Biochemist: An arginine projects from a helix beside the strands that form much of this site on the Desulfovibrio citrate lyase acyl carrier protein. The binder is a nanobody, with numbering sequential along each chain.

The target is: MSARISALAGTLESNDILITISSVDGGANSVSLSSIVINQFGPAIRAVIDQCLASSGLSGVEVTAQDKGALECTIKARMETAIARYKEKM

The starting binder is: QVQLVESGGGLVQAGGSLRLSCAASGFTGPIYTSAWFRRAPGKEREFVAAITWSTGSTFYTDSVKGRFTISRDHAKNTVSLQMNSLRPEDTAVYYCATEERYTTADYWGQGTRVTVSA

This is the structural model for those sequences.
């Protein structure tokens, strides 16, 4: 069984998001999002996460996100950091 | 060298309690965010709880809200997870993870096993 890879970026402070990327068995990617503004902005937050993940070229990962009202630029920054940390461990 | 060491796992009956600890050593700067994840037999690793060290702000996955409490101790560089009202579905290896401030690094422990019998 391959070594498990996980990477973490971000905080739970106001206007931030905590991102974790973890390897999973299988080739499909998945995203689990929790957000204090899920009803108003859930689809938009999810879309930003999906775009970053698609651009990364990663497969076989699960992204978990705990959003405290992050702006799009913050979501992108945390995703990019988590992706870079994940790739350094590959 | 940075190390995260989980402890406090064990066998407990349903309805019981355990307290997990994650001891951090070798950090050159302050801890930014710590989290607990778990991997149940035959399943993928899932998020359990997290805490931001500067503010104490927390987040819990829905299945553990009201039963688990995450806390941090600045003096000991430890994060703890108090697990009450344990259920068989809480059976897993529990991992702590920590992001160090002012570096590009995050760290993960090797895990501590929790078994909850019916």
């Amino acid at each position: 069984m391959s070594a498990r890879i996980s990477a973490l970026a971000g905080t739970l402070e106001s206007n931030d998001i905590l991102i974790t990327i973890s390897s999973v068995d299988g080739g499909a990617n998945s995203v689990s999002l929790s957000s204090i503004v899920i009803n108003q902005f859930g689809p938009a937050i999810r879309a930003v996460i999906d775009q970053c993940l698609a651009s990364s070229g990663l497969s076989g990962v699960e992204v978990t996100a705990q959003d405290k009202g992050a702006l799009e630029c913050t979501i992108k920054a945390r995703m990019e950091t988590a992706i870079a940390r994940y790739k350094e461990k590959m | 060298q940075v190390q995260l060491v989980e402890s406090g796992g064990g066998l407990v009956q349903a309805g019981g309690s355990l307290r997990l600890s994650c001891a951090a050593s070798g950090f050159t700067g302050p801890i930014y965010t710590s989290a607990w994840f778990r991997r149940a037999p035959g399943k993928e690793r899932e998020f359990v709880a997290a805490i931001t060290w500067s503010t104490g702000s927390t987040f819990y996955t829905d299945s553990v809200k009201g039963r688990f409490t995450i806390s941090r101790d600045h003096a000991k560089n430890t994060v703890s997870l108090q697990m009450n009202s344990l259920r068989p579905e809480d059976t897993a290896v529990y991992y702590c993870a920590t992001e160090e401030r002012y570096t590009t690094a995050d760290y993960w422990g090797q895990g501590t096993r929790v078994t909850v019998s019916a």

Structural biologist: All the structures and outcomes we discuss are computed predictions, plausible but untested by experiment.

Biochemist: Does the first candidate, with T33Y in CDR1 and T55N in CDR2, bind more tightly than the starting parent?

Structural biologist: No, predicted binding is far weaker, with no reliable pose. The parent's T33 hydrogen-bonds to the target's G10 backbone and rests against L18, while binder T55 contacts target E13. Tyrosine may be too bulky, but the two substitutions cannot be separated.

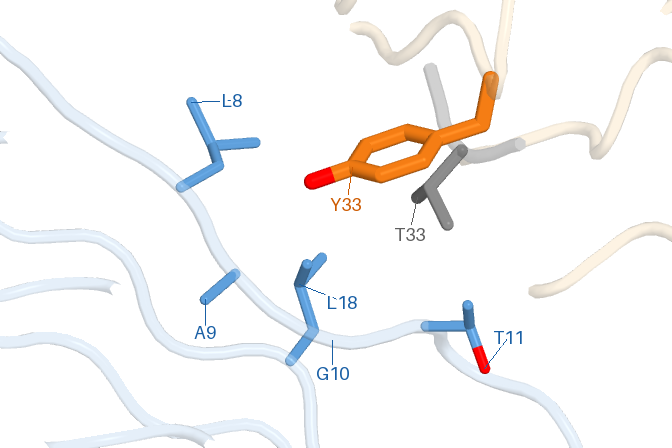
T33Y, with the old side chain gray, the new one orange, and target residues including G10 and L18 blue. Each close-up shows one of several predicted models, with close polar atoms joined by dashes; only those that persist from model to model count as bonds in the text.

Biochemist: Rate T103G, in CDR3, as positive, negative or null for affinity.

Structural biologist: Strongly positive in the prediction, so this becomes the parent. Threonine and glycine both merely graze target R85, and the contacts don't explain the gain. Glycine may let the loop adopt a more comfortable backbone shape.

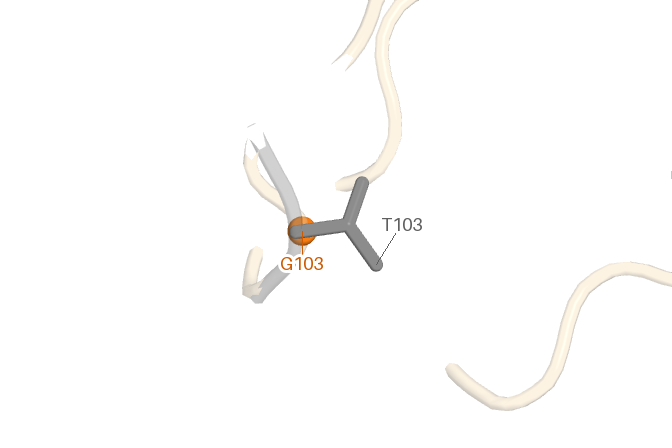
T103G, with no target residue near enough to draw.

Biochemist: Would S57K in CDR2, with D106S in CDR3, hurt the binder's grip?

Structural biologist: Yes, modelled binding weakens greatly, and no dependable pose emerges. The parent's S57 hydrogen-bonds to target K68 and the L12 backbone, while its D106 forms a salt bridge with target K89. Lysine could repel K68, and serine has no charge to offer K89, so either might be responsible.

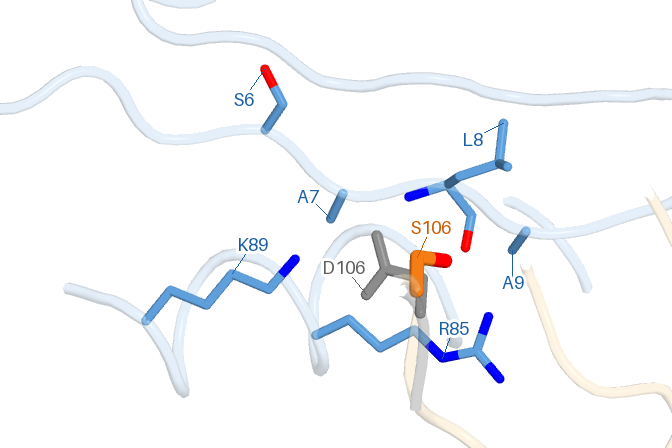
D106S overlaid on the parent's pose, near target L8, R85 and K89.

Biochemist: Does the candidate with T52S in CDR2 and E99Q in CDR3 hold on more tightly?

Structural biologist: Seemingly not; its predicted grip loosens sharply. Binder residue 52 shifts its hydrogen bond from the target's L12 backbone to E13. Glutamine still bonds to the target's G10 backbone but, being neutral, reduces the R85 salt bridge to a hydrogen bond. Binder E44 also loses its bond to the target's D25 backbone. The blame cannot be divided.

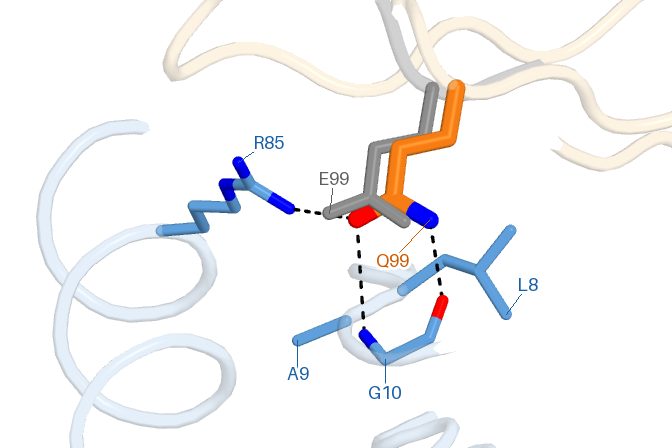
E99Q beside target A9, G10 and R85.

Biochemist: Suppose T33N and T52L go in together. What happens to binding?

Structural biologist: Predicted binding decreases greatly. Asparagine keeps the bond to target G10 but leaves L18. Leucine lies against target T11 and E13, yet has no hydroxyl for the L12 backbone. Framework contacts rearrange too, with binder E44 losing its salt bridge to target R4, which suggests the whole nanobody shifts.

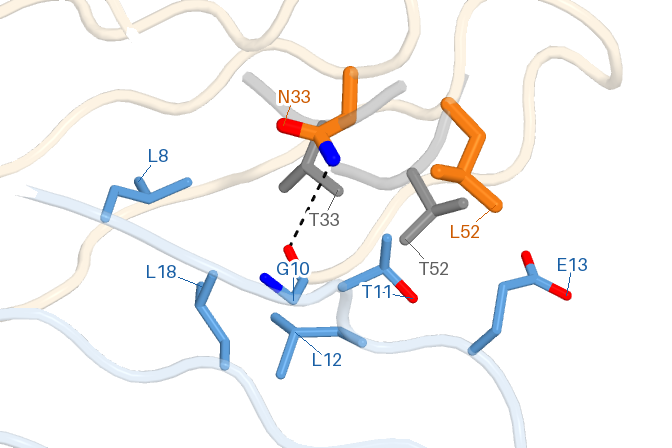
T33N and T52L near target G10, L12, E13 and L18.

Biochemist: Does D106T undermine what the parent already does well?

Structural biologist: Yes, severely, according to the prediction, which finds no convincing pose. Besides pairing with target K89, the aspartate hydrogen-bonds to the L8 backbone and nestles against A7, L8 and R85. Neutral, branched threonine probably cannot reproduce that arrangement.

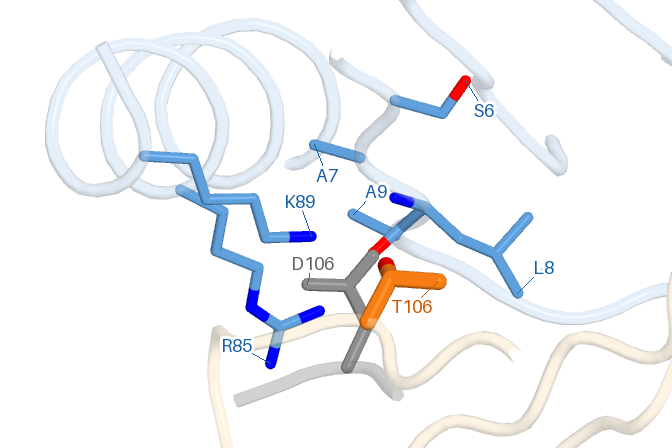
D106T overlaid on the parent's pose, near target A7, L8 and K89.

Biochemist: Does the candidate with T33R and T55G bind more tightly than the parent?

Structural biologist: No, computed binding is much weaker and the placement uncertain. Arginine may not fit where threonine meets target G10 and L18, while glycine removes the side chain that touches target E13. Either could contribute.

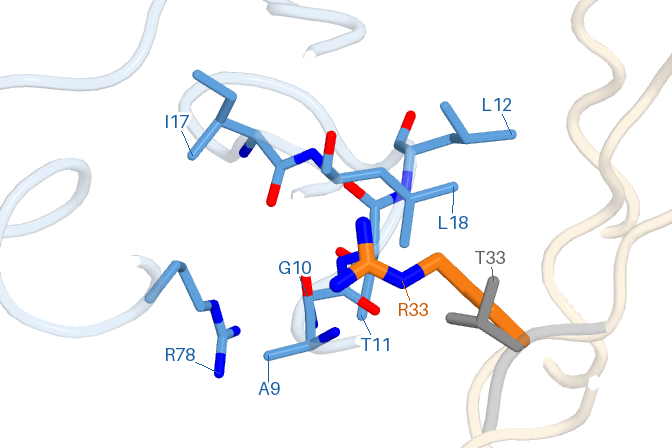
T33R overlaid on the parent's pose, near target G10, L18 and R78.

Biochemist: Is T33K with S57R positive, negative or null for affinity?

Structural biologist: Strongly negative, by prediction, with no trustworthy pose. Both substitutions replace small hydroxyl residues that bond to target backbone, at G10 and L12, with long cations. Crowding is plausible, as is repulsion between the new arginine and target K68.

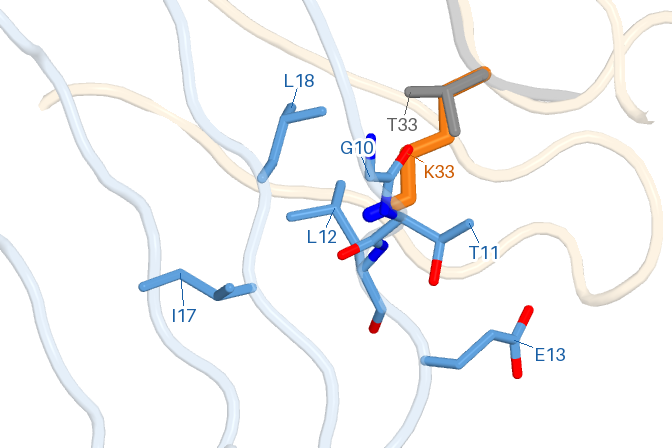
T33K overlaid on the parent's pose, near target G10, L12 and L18.

Biochemist: Would T55S, with T104D in CDR3, hurt the grip?

Structural biologist: No, it is expected to improve, and both substitutions join the parent. Serine hydrogen-bonds to target E13, where threonine only leans against it. Binder residue 104 bonds to target R85 through its own backbone either way, though aspartate adds a complementary charge nearby. Neither substitution earns the credit alone.

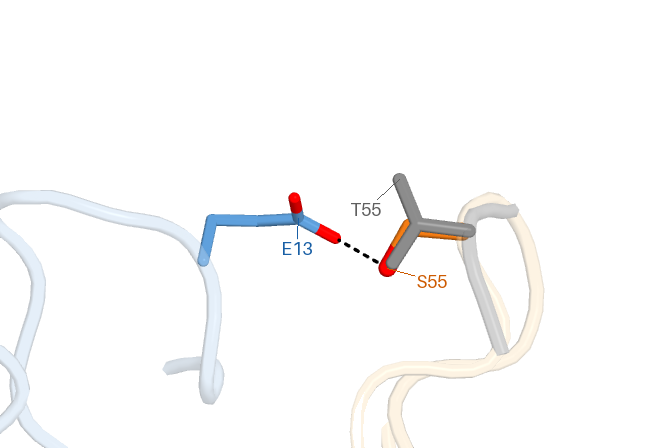
T55S beside target E13.

Biochemist: Does the Y32E candidate, altered in CDR1, hold on more tightly?

Structural biologist: Seemingly yes; predicted binding improves, making this the parent. Both side chains rest on target T11, and binder E99 loses some packing with target R85 while keeping the salt bridge, so the contacts offer no clear reason. Longer-range attraction to target R78 is one possibility.

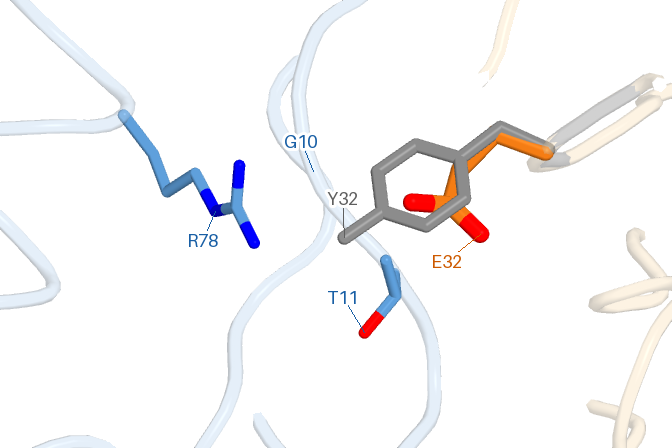
Y32E near target G10, T11 and R78.

Biochemist: What happens to binding with A97L, at the base of CDR3?

Structural biologist: It drops steeply in the model. Alanine only brushes target L8, whereas leucine presses against it, but the binder's framework W108 loses contact with target T20. The extra bulk probably disturbs neighboring packing that is worth more than the new contact.

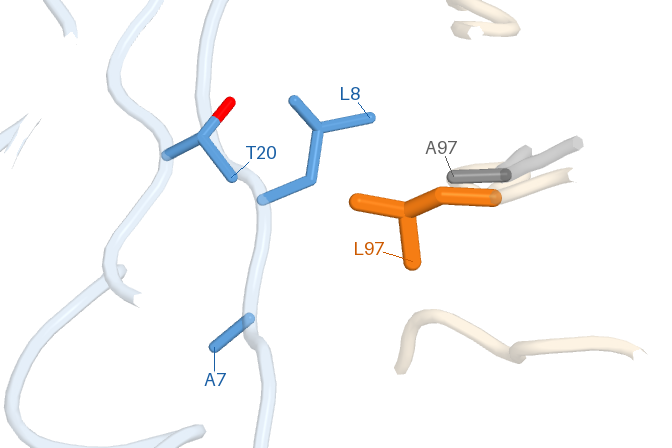
A97L among target A7, L8 and T20.

Biochemist: Does D106E undermine the parent's binding?

Structural biologist: Yes, the predicted loss is large. Glutamate retains the target K89 salt bridge and L8 backbone bond, but its packing moves from L8 to R85, and binder D104 loses its backbone bond to that arginine. Apparently length matters here as well as charge.

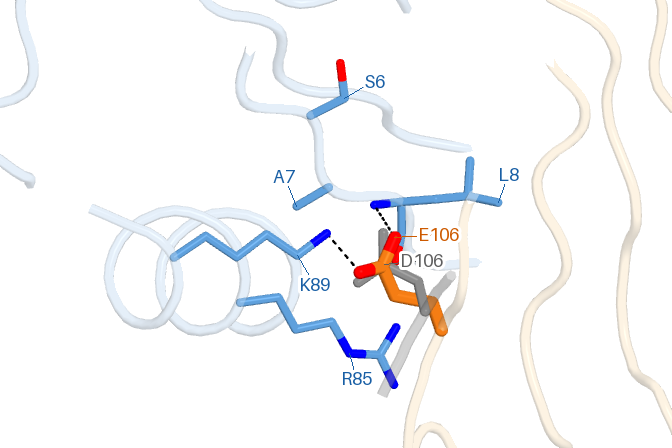
D106E near target L8, R85 and K89.

Biochemist: Does the D106F candidate bind more tightly than the parent?

Structural biologist: No, it is predicted to bind far more weakly, without a settled pose. Phenylalanine's ring offers hydrophobic surface but cannot pair with target K89, and it probably crowds the strand at A7 and L8.

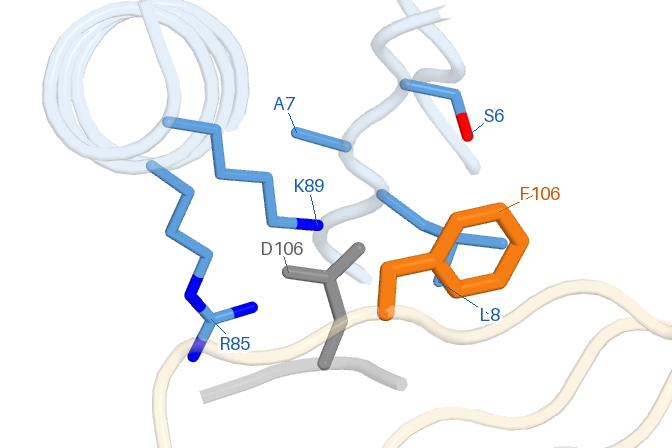
D106F near target A7, L8 and K89.

Biochemist: How would you rate S55A for affinity?

Structural biologist: Negative, the model suggests. Removing the hydroxyl removes the hydrogen bond to target E13, which alanine scarcely reaches. Binder E99 regains packing against target R85, evidently without compensating. This single substitution supports a useful role for the serine's bond.

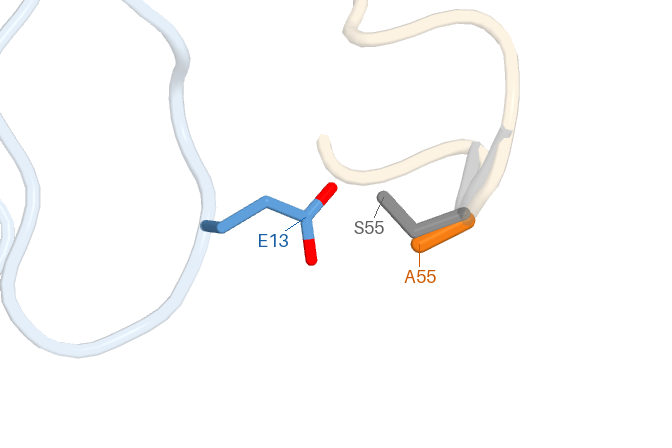
S55A beside target E13.

Biochemist: Would E99R hurt the binder's grip?

Structural biologist: Yes, predicted binding falls sharply, leaving no credible pose. The parent's glutamate touches target A9, bonds to the G10 backbone and pairs with R85. Arginine would put a longer, positive side chain beside R85, presumably turning attraction into repulsion.

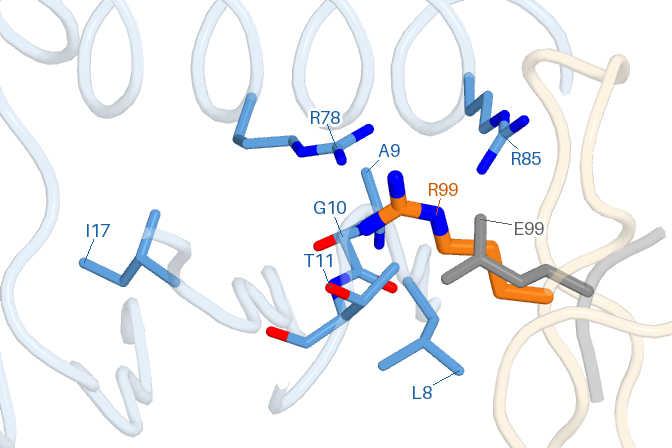
E99R overlaid on the parent's pose, near target G10, R78 and R85.

Biochemist: Does F59N, in CDR2, make the binder hold on more tightly?

Structural biologist: Seemingly not; its computed grip stays similar, and the parent keeps phenylalanine. The ring covers target L12, S34, Q66 and K68. Asparagine gives up S34, still touches L12 and K68, and hydrogen-bonds to Q66, so a polar contact may offset the lost packing.

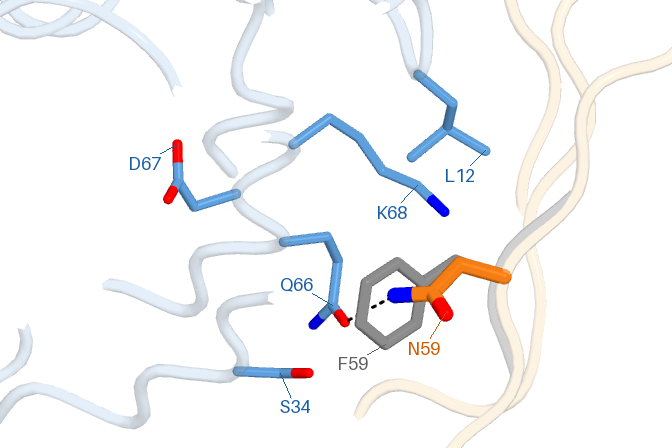
F59N near target L12, S34, Q66 and K68.

Biochemist: Suppose T33E goes in alone. What happens to binding?

Structural biologist: It decreases greatly in the prediction, and the binder cannot be placed reliably. This time no second substitution shares the blame. The spot by target G10 and L18 seems to suit threonine's compact pairing of hydroxyl and methyl, which would also fit the tyrosine, asparagine, arginine and lysine results.

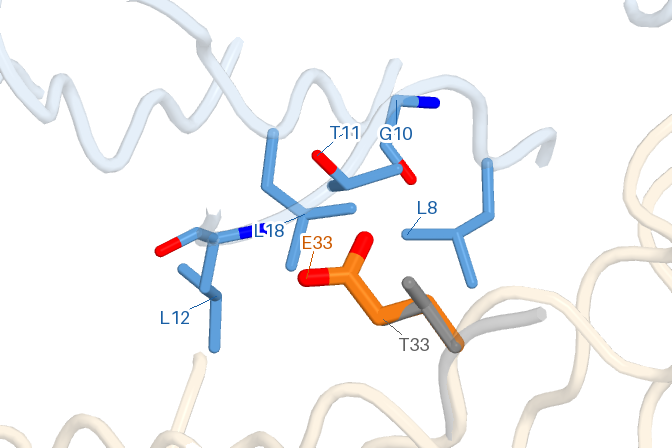
T33E overlaid on the parent's pose, near target G10, T11 and L18.

Biochemist: Does T58I in CDR2, together with D104P, undermine the parent?

Structural biologist: No, predicted binding keeps pace, though neither is carried forward. Binder residue 58 only skims target L12 and K68 in either form. Proline preserves the backbone bond to target R85, as its carbonyl can still accept a hydrogen bond. That suggests a charge at binder position 104 is dispensable.

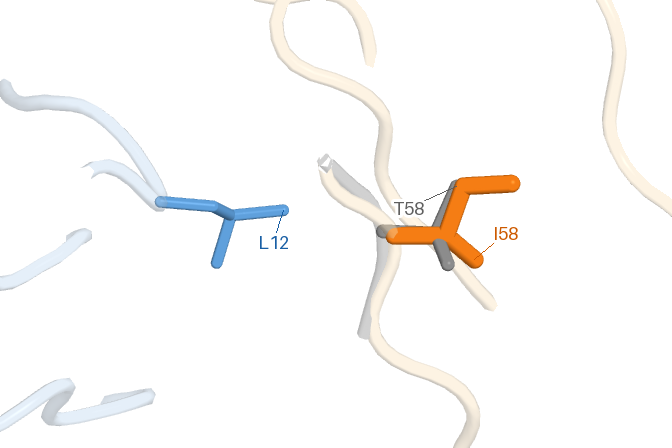
T58I beside target L12.

Biochemist: Does the D106V candidate bind more tightly than the parent?

Structural biologist: No, modelled binding is far weaker, with no clear pose. Valine is branched like threonine and has a wholly nonpolar side chain, so it probably cannot replace aspartate's polar contacts with target K89 and the L8 backbone.

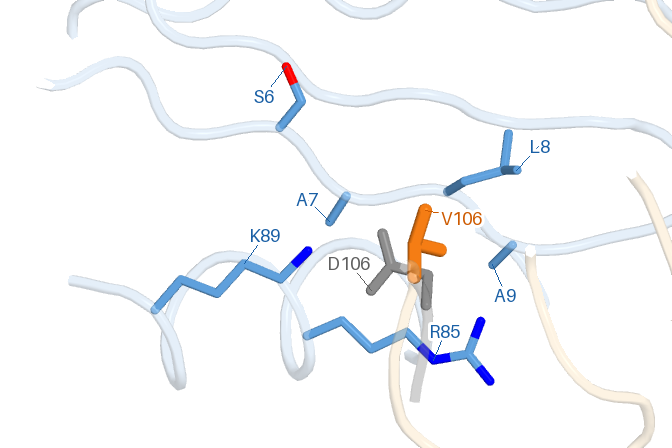
D106V overlaid on the parent's pose, near target L8, R85 and K89.

Biochemist: Which candidate ranks best overall?

Structural biologist: The one carrying Y32E, T55S, T103G and T104D. It is predicted to bind far better than the start, and its interface is modelled with confidence.

Its sequence is: QVQLVESGGGLVQAGGSLRLSCAASGFTGPIETSAWFRRAPGKEREFVAAITWSSGSTFYTDSVKGRFTISRDHAKNTVSLQMNSLRPEDTAVYYCATEERYGDADYWGQGTRVTVSA

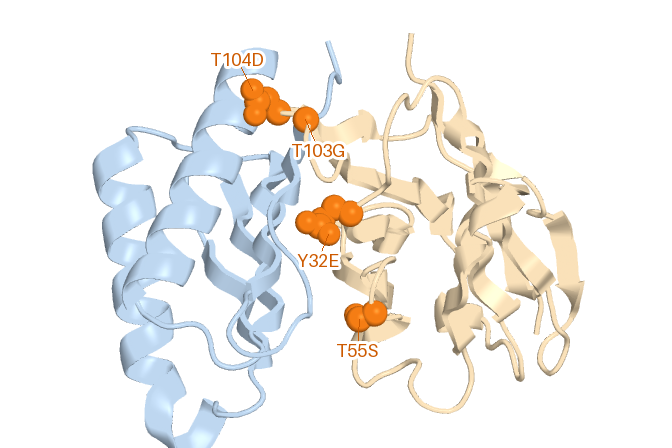
The final complex, with the target pale blue, the binder pale orange, and side chains that differ from the start as orange spheres.

Biochemist: So what does this target want from a binder?

Structural biologist: The predictions favor acidic side chains facing its basic helix: binder E99 for target R85, and specifically aspartate at binder 106 for target K89 and the L8 backbone. Along the target's G10 to E13 loop they favor small hydroxyl residues, namely binder T33, S55 and, less certainly, T52. They also prefer glycine at binder 103 and glutamate at 32, for reasons the contacts leave open, while positions 58, 59 and 104 tolerate the alternatives tried. The binder's framework F37, F47 and W108 cover the target's strands, though no candidate varies them.

On the binder, the predictions argue against bulk at 97, larger or charged residues at 33, a positive charge at 99, and even a conservative replacement of D106.